User: The target is a HEAT repeat domain-containing protein from Actinomycetota, possibly a single domain of it: MAGNEDLEKLSSKELHDRAVKTAVRHGDVKFLWRLLTSIPAAEAAAGNLGESEADIKYVLPMLDDYIHAGDGEIAEVLRPFYLEYLTEHS

The starting binder is a nanobody: QVQLVESGGGLVQPGGSLRLSCAASGFLSGSFALSWVRQAPGEGFEWVSSILGGGHTLDGDSAKGRFTTSRDDAKNTLYLQMSNLQPEDTGVYYCATLGFDPNYHPDLSWGQGTQVTVSS

In silico complex, binder last:
Amino acid sequence: MAGNEDLEKLSSKELHDRAVKTAVRHGDVKFLWRLLTSIPAAEAAAGNLGESEADIKYVLPMLDDYIHAGDGEIAEVLRPFYLEYLTEHS
Amino acid sequence: QVQLVESGGGLVQPGGSLRLSCAASGFLSGSFALSWVRQAPGEGFEWVSSILGGGHTLDGDSAKGRFTTSRDDAKNTLYLQMSNLQPEDTGVYYCATLGFDPNYHPDLSWGQGTQVTVSS
Repeated sequence: MAGNEDLEKLSSKELHDRAVKTAVRHGDVKFLWRLLTSIPAAEAAAGNLGESEADIKYVLPMLDDYIHAGDGEIAEVLRPFYLEYLTEHS
Repeated sequence: QVQLVESGGGLVQPGGSLRLSCAASGFLSGSFALSWVRQAPGEGFEWVSSILGGGHTLDGDSAKGRFTTSRDDAKNTLYLQMSNLQPEDTGVYYCATLGFDPNYHPDLSWGQGTQVTVSS
């Protein structure tokens, strides 16, 4: 039996990995696109980008790199997003 | 590797309609999700809609009630029928495939986009 996990004790990488696996297993395209479209703003919030690197040609490599790693400052910025999703799909 | 080419964009008056097409080379069988995503000038990307392998559609908030996503497997083509267009719908529209590799990572392919401009 899966009991209530204390999601707040998981690292942001662990939350990322679980949220992505859960979304993929359930075919949750809405969540996956919400995540993908949130990454550029999270990069800016983490102070990693100067502004206006919003051109899709620059963003696509960043999306690919982050979604495979799921760690670092971006994962910390996105932590509430992962917590919300996993709480709704626990 | 899937290659995606969008077409059908253009200039339209408010309240008007357009039909976008996305031709895919070789991939729609066993597909996971085919999607439309848009980007307005100076803004981030917005997911518009998706159609799943079984034909079920999922709409983002901006598409609900106005846009219809469909596909034609014989032509390997994804469509977005847009109606009652408003200036806020102006942007570059991309089609994308969303697949999954064995490790449950999303696998993305994007087209080059087609411009939609809604203006008087």

Where do they meet?

Expert: On a largely helical face of the target, with the binder's framework and CDR3 gathered around target Trp33. Target Val29 lies toward CDR2, Val24 and Ile67 toward CDR3, and Ile56 against the framework. Numbering is sequential along each chain, without an antibody scheme. All structures and binding outcomes here come from prediction, not measurement. Each mutant is built on and compared with the best design so far, called the reference.

User: Predict the outcome of S35A with L108V on complex formation.

Expert: Complex formation is predicted to be disfavoured. In the reference, CDR1 Ser35 hydrogen-bonds to target Trp33, while CDR3 Leu108 rests against Trp33 and Leu36. Alanine has no hydroxyl and valine is shorter, so both could loosen the hold on the tryptophan, but the mutant has no reliable pose to confirm this.

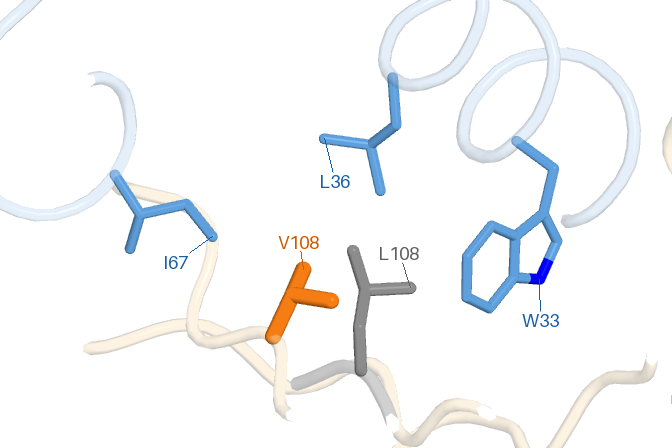
L108V near target Trp33, Leu36 and Ile67, with the old side chain gray, the new one orange and target residues blue. Each close-up shows one of several predicted models, with close polar atoms joined by dashes; the description keeps to bonds found in a majority of the models.

User: Tell me whether S35Y with S50Y affects binding.

Expert: It seems to: predicted binding weakens. Ser50 in CDR2 only grazes target Val29 and Trp33, and Ser35 sits against Trp33. Two tyrosines may overcrowd this space, though the mutant cannot be placed with confidence.

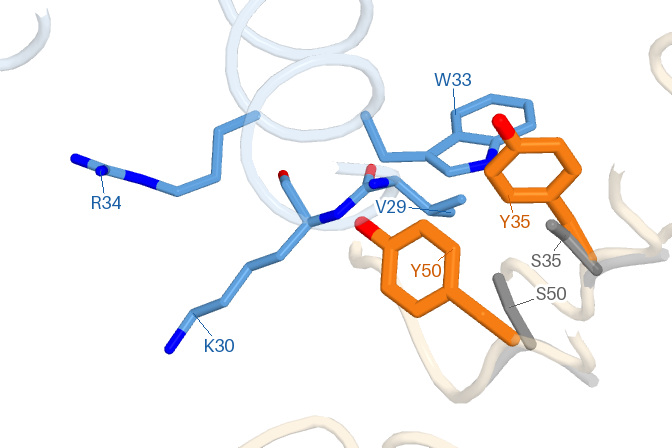
S35Y and S50Y laid onto the reference pose, near target Val29, Lys30, Trp33 and Arg34.

User: Summarise the binding consequence of A33F with F100M.

Expert: Reduced binding is predicted. The binder's CDR1 Ala33 just brushes target Val29, and CDR3 Phe100 lies on Val24 and Leu32. The mutant adds bulk at the first position and swaps a flat ring for a flexible chain at the second. Without a trustworthy pose, the cause stays open.

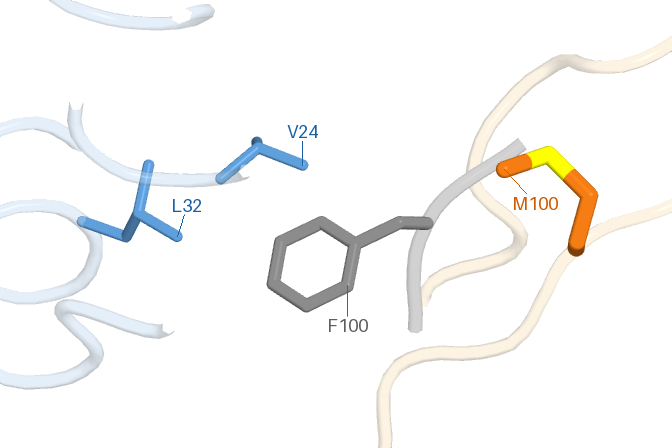
F100M laid onto the reference pose, beside target Val24 and Leu32.

User: Describe the change in predicted affinity from S35N with S50N.

Expert: Predicted affinity falls. Asparagine can still hydrogen-bond, but two amides near target Val29 and Trp33 need more room than the serines. No dependable pose emerges, so the starting design remains the reference.

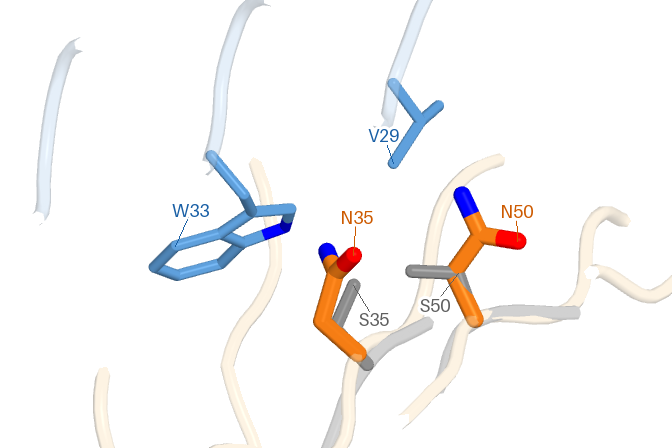
S35N and S50N laid onto the reference pose, near target Val29 and Trp33.

User: What does S35N with P106L do to complex formation?

Expert: Complex formation is predicted to be favoured, and both replacements are carried forward. Asn35 keeps the hydrogen bond and packing with target Trp33. In CDR3, Pro106 touches Ile67, whereas leucine also reaches Val20, although binder Leu108 loses Leu36. The longer nonpolar side chain plausibly suits this hydrophobic patch. Since Asn35 is tolerated here, the previous setback may stem from Asn50 or that pairing.

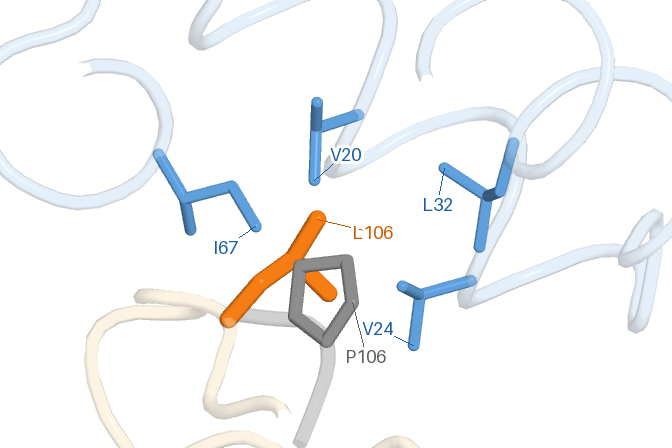
P106L among target Val20, Val24, Leu32 and Ile67.

User: Does G54D with L58E affect binding?

Expert: It seems to: predicted binding improves, and this becomes the reference. Both positions are in CDR2. Neither Gly54 nor Asp54 makes lasting target contact, and Glu58 lies against target Val29 as leucine does. The gains are elsewhere: binder Phe32 meets Val29, Leu106 meets Leu32, and Leu108 recovers Leu36. The interface may settle more snugly, but the new charges have no evident partner.

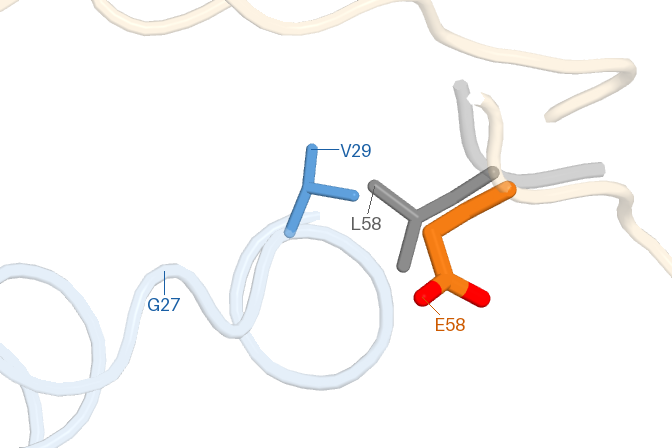
L58E beside target Gly27 and Val29.

User: Sum up the consequence of L98S with L106V.

Expert: Binding is predicted to be reduced. In CDR3, Leu98 covers target Leu32, while serine makes no stable contact. Val106 keeps Ile67 but gives up Val20 and Leu32, and binder Ala96 and Tyr104 lose Trp33 and Val24, respectively. The smaller side chains probably leave this nonpolar surface underfilled.

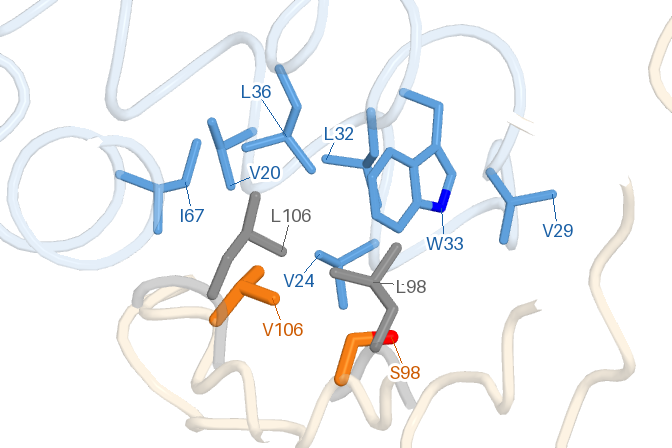
L98S and L106V with target Val20, Leu32, Trp33 and Ile67 among the surrounding residues.

User: How does predicted affinity change with L98S and L106I?

Expert: Predicted affinity falls sharply. The reference leucines both touch target Leu32, but this mutant has no credible pose. It differs from the previous one only in isoleucine versus valine, so restoring leucine's size is no rescue alongside Ser98. Side-chain shape may matter too.

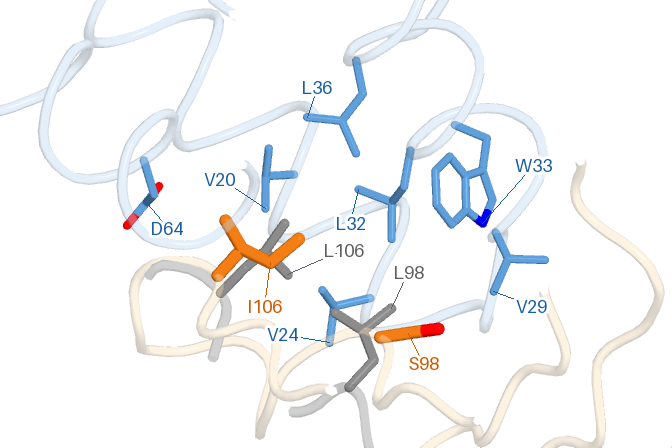
L98S and L106I with target Val20, Leu32, Trp33 and Leu36 among the surrounding residues.

User: Predict the outcome of H105R with D107I.

Expert: Complex formation is predicted to be strongly favoured, making this the reference. CDR3 His105 rests on target His68, and the longer arginine adds a hydrogen bond to it. Asp107 grazes Ile67, while Ile107 has no persistent contact. Binder Phe100 gains Val20 and Leu32, and Leu106 trades Val20 for Leu36, though Phe32 loses Val24 and Leu52 loses Gly27. The new bond and repacking may both help, and neither replacement is tested alone.

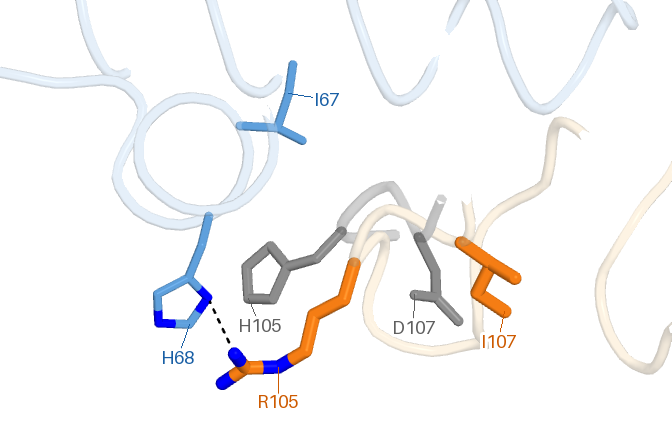
H105R and D107I beside target Ile67 and His68.

User: Tell me whether N35S with L52F affects binding.

Expert: It seems to: predicted binding weakens. Ser35 retains the hydrogen bond to target Trp33, and CDR2 Phe52 touches Val29 as leucine does. Binder Trp47 and Leu98 gain Val29, but Phe32 loses it, Phe45 leaves Trp33, and Gln39 loses its bond to the Ile56 backbone. Those framework losses may outweigh the gains.

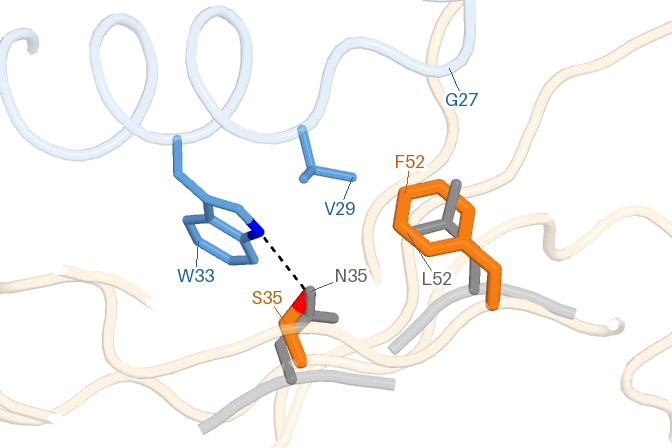
N35S and L52F near target Gly27, Val29 and Trp33.

User: Summarise the effect of N35S with Y104F.

Expert: Reduced binding is predicted. Ser35 again bonds to target Trp33, and CDR3 Phe104 keeps the tyrosine's packing on Lys21 and Val24. Framework Trp110 loses a hydrogen bond to the Ile56 backbone, but the local contacts do not explain the decline.

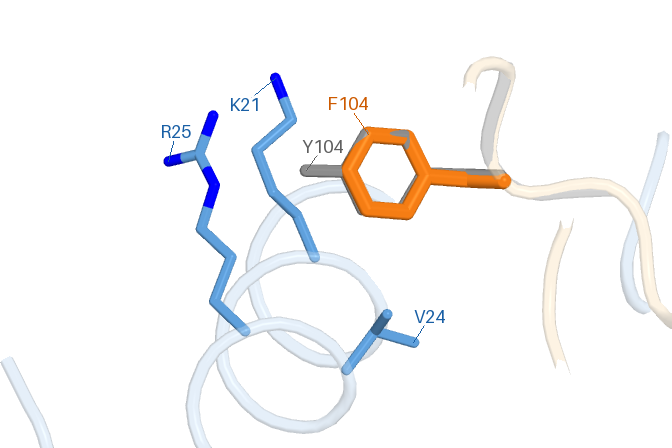
Y104F beside target Lys21, Val24 and Arg25.

User: Describe the change in predicted affinity from N35Y with L106Y.

Expert: Predicted affinity falls steeply. In the reference, Asn35 bonds to target Trp33 and Leu106 nestles among Leu36, Leu63 and Ile67. Tyrosine may be too bulky for either place, although the pose is too uncertain to tell.

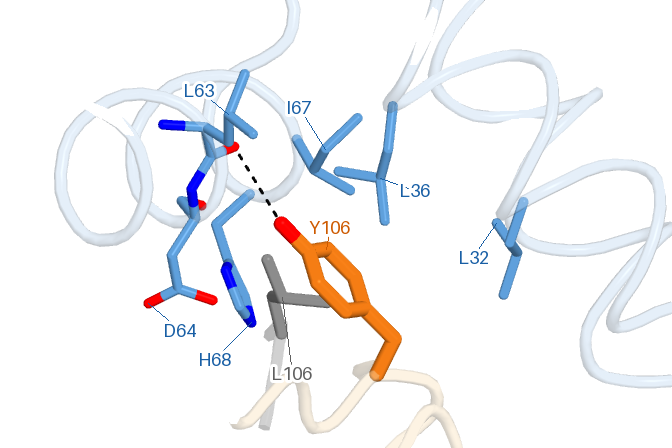
L106Y with target Leu36, Leu63, Asp64 and Ile67 among the surrounding residues.

User: What does F32W with F100Y do to complex formation?

Expert: Complex formation is predicted to be disfavoured. In CDR1, Trp32 keeps the phenylalanine's contacts with target Gly27, Val29 and Leu32 and adds Val24. Tyr100 holds Val24 but loses Val20 and Leu32, perhaps because its hydroxyl suits that greasy patch poorly. Binder Arg105 also leaves His68 and approaches the like-charged target Lys13.

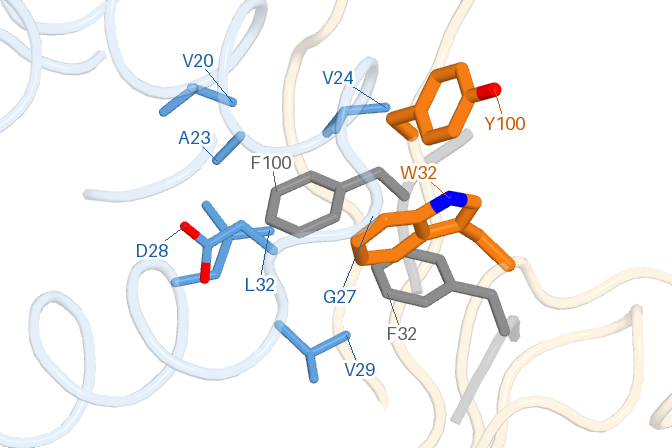
F32W and F100Y near target Val20, Val24, Gly27, Val29 and Leu32.

User: Does Y104W with L106F affect binding?

Expert: It seems to: predicted binding weakens greatly. Trp104 keeps target Lys21 and Val24, adding Val20 and a backbone hydrogen bond with His16. Phe106 keeps Leu36 but exchanges Leu63 and Ile67 for His16 and Leu35. Binder Gln39 and Trp110 both lose their bonds to the Ile56 backbone. The larger rings may find new contacts at the framework's expense.

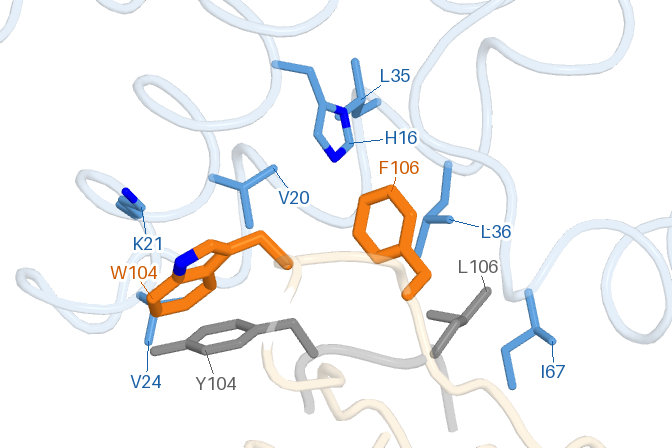
Y104W and L106F with target His16, Val20, Leu35 and Leu36 among the surrounding residues.

User: Sum up the consequence of L52M with L106S.

Expert: Binding is predicted to be greatly reduced. Met52 preserves the contact with target Val29. Ser106 hydrogen-bonds to Asp64 but abandons Leu36, Leu63 and Ile67. The binder shifts, and its Tyr104 comes off Lys21 and Val24. A polar bond appears to be a poor substitute for the leucine's packing.

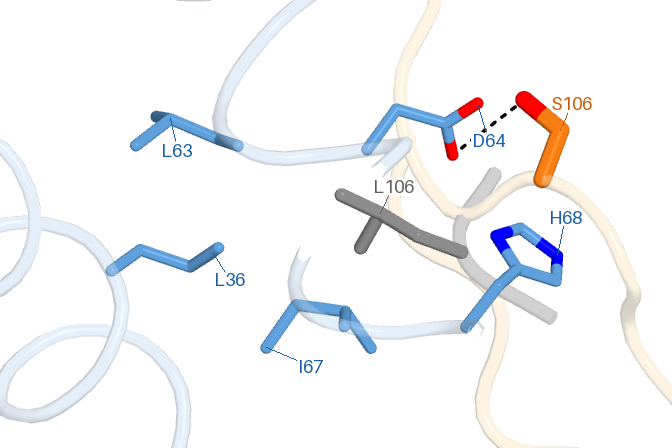
L106S near target Leu36, Leu63, Asp64, Ile67 and His68.

User: How does predicted affinity change with S50F and D59S?

Expert: Predicted affinity falls markedly. Phe50 touches target Val29 as serine does, and CDR2 position 59 has no regular contact before or after. Binder Leu52 and Glu58 lose Val29, and Leu106 loses Leu36, although Glu58 gains a salt bridge with Lys30. The ring may crowd its neighbours off Val29.

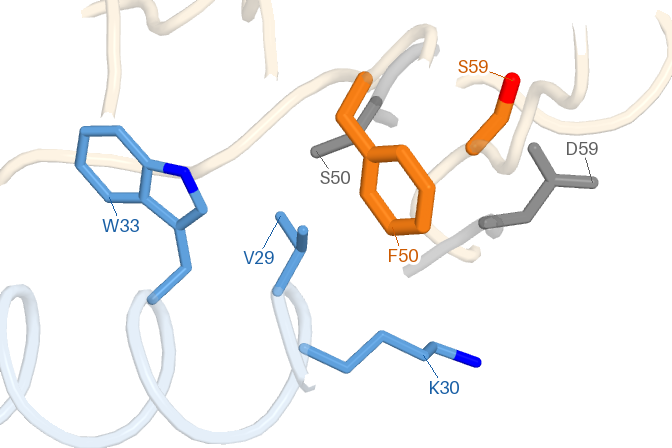
S50F and D59S near target Val29, Lys30 and Trp33.

User: Predict the outcome of N35M with D59Y.

Expert: Complex formation is predicted to be strongly disfavoured. Met35 touches target Val29 instead of bonding to and packing against Trp33, while Tyr59, like aspartate, finds no steady partner. The binder moves, and its Gln39 loses the backbone bonds to Ala54 and Ile56. Losing the polar link to Trp33 is a plausible cause.

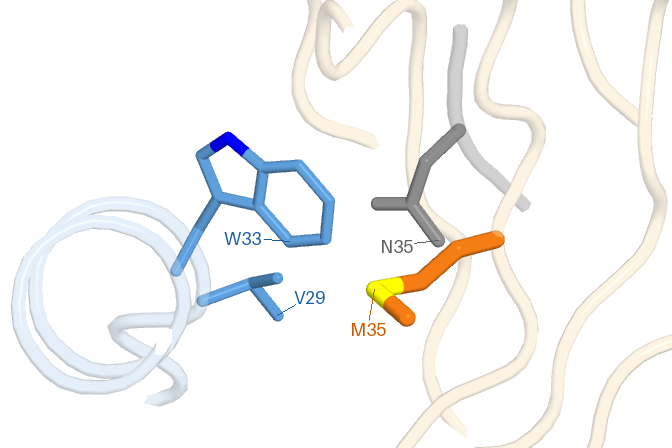
N35M beside target Val29 and Trp33.

User: Tell me whether F32R with Y104F affects binding.

Expert: It seems to: predicted binding weakens greatly. Phe32 covers target Gly27, Val29 and Leu32, whereas arginine makes no lasting contact. Phe104 keeps Lys21 and Val24, but binder Phe100 loses Val20, and Trp110 loses Val59 and its Ile56 bond. Y104F accompanies a smaller decline when paired with N35S, which suggests that a charge at position 32 suits this nonpolar patch badly.

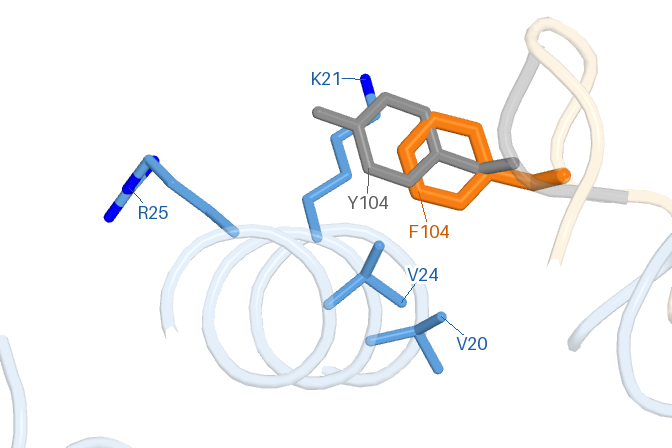
Y104F near target Val20, Lys21, Val24 and Arg25.

User: Which design is best overall?

Expert: The one carrying S35N, G54D, L58E, H105R, D107I and P106L. It is predicted to bind far better than the start, with a confidently modelled interface.

Its sequence is: QVQLVESGGGLVQPGGSLRLSCAASGFLSGSFALNWVRQAPGEGFEWVSSILGDGHTEDGDSAKGRFTTSRDDAKNTLYLQMSNLQPEDTGVYYCATLGFDPNYRLILSWGQGTQVTVSS

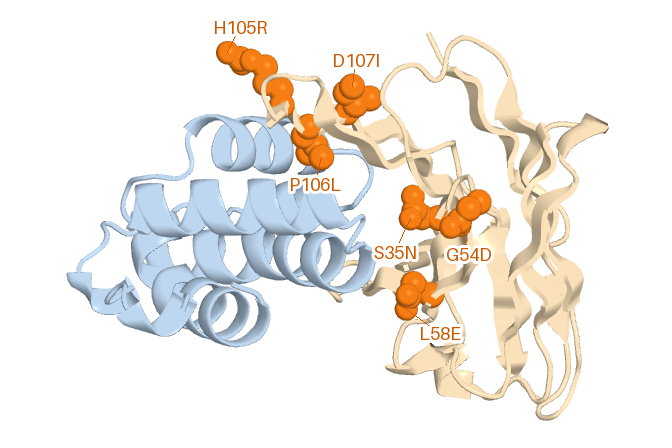
The final complex, with the target pale blue, the binder pale orange and side chains that differ from the start as orange spheres.

User: What does this target want from a binder?

Expert: The predictions favour a mostly nonpolar surface enclosing target Trp33, secured by hydrogen bonds. Binder Val37, Phe45, Trp47, Ala96, Leu98, Leu108 and Trp110 surround that ring, and a small polar residue at 35, asparagine in the best design, bonds to it. Gln39 and Trp110 hold the backbone of the target's Ala54–Ile56 loop, although these framework positions are never varied.

The favoured design also has leucine at 106 against target Leu36, Leu63 and Ile67, phenylalanines at 32 and 100 over the patch around Leu32, tyrosine at 104 on Lys21 and Val24, and arginine at 105 reaching His68. Asp54 and Ile107 come with improvements but have no clear contact role.

The predictions argue against bulky residues at 35 or 50, serine at 98, arginine at 32, and smaller, beta-branched or aromatic substitutes for Leu106. Because replacements come in pairs, these individual preferences are inferences. Across the mutants, an added hydrogen bond or salt bridge does not improve predicted binding when it comes with a loss of the established hydrophobic packing.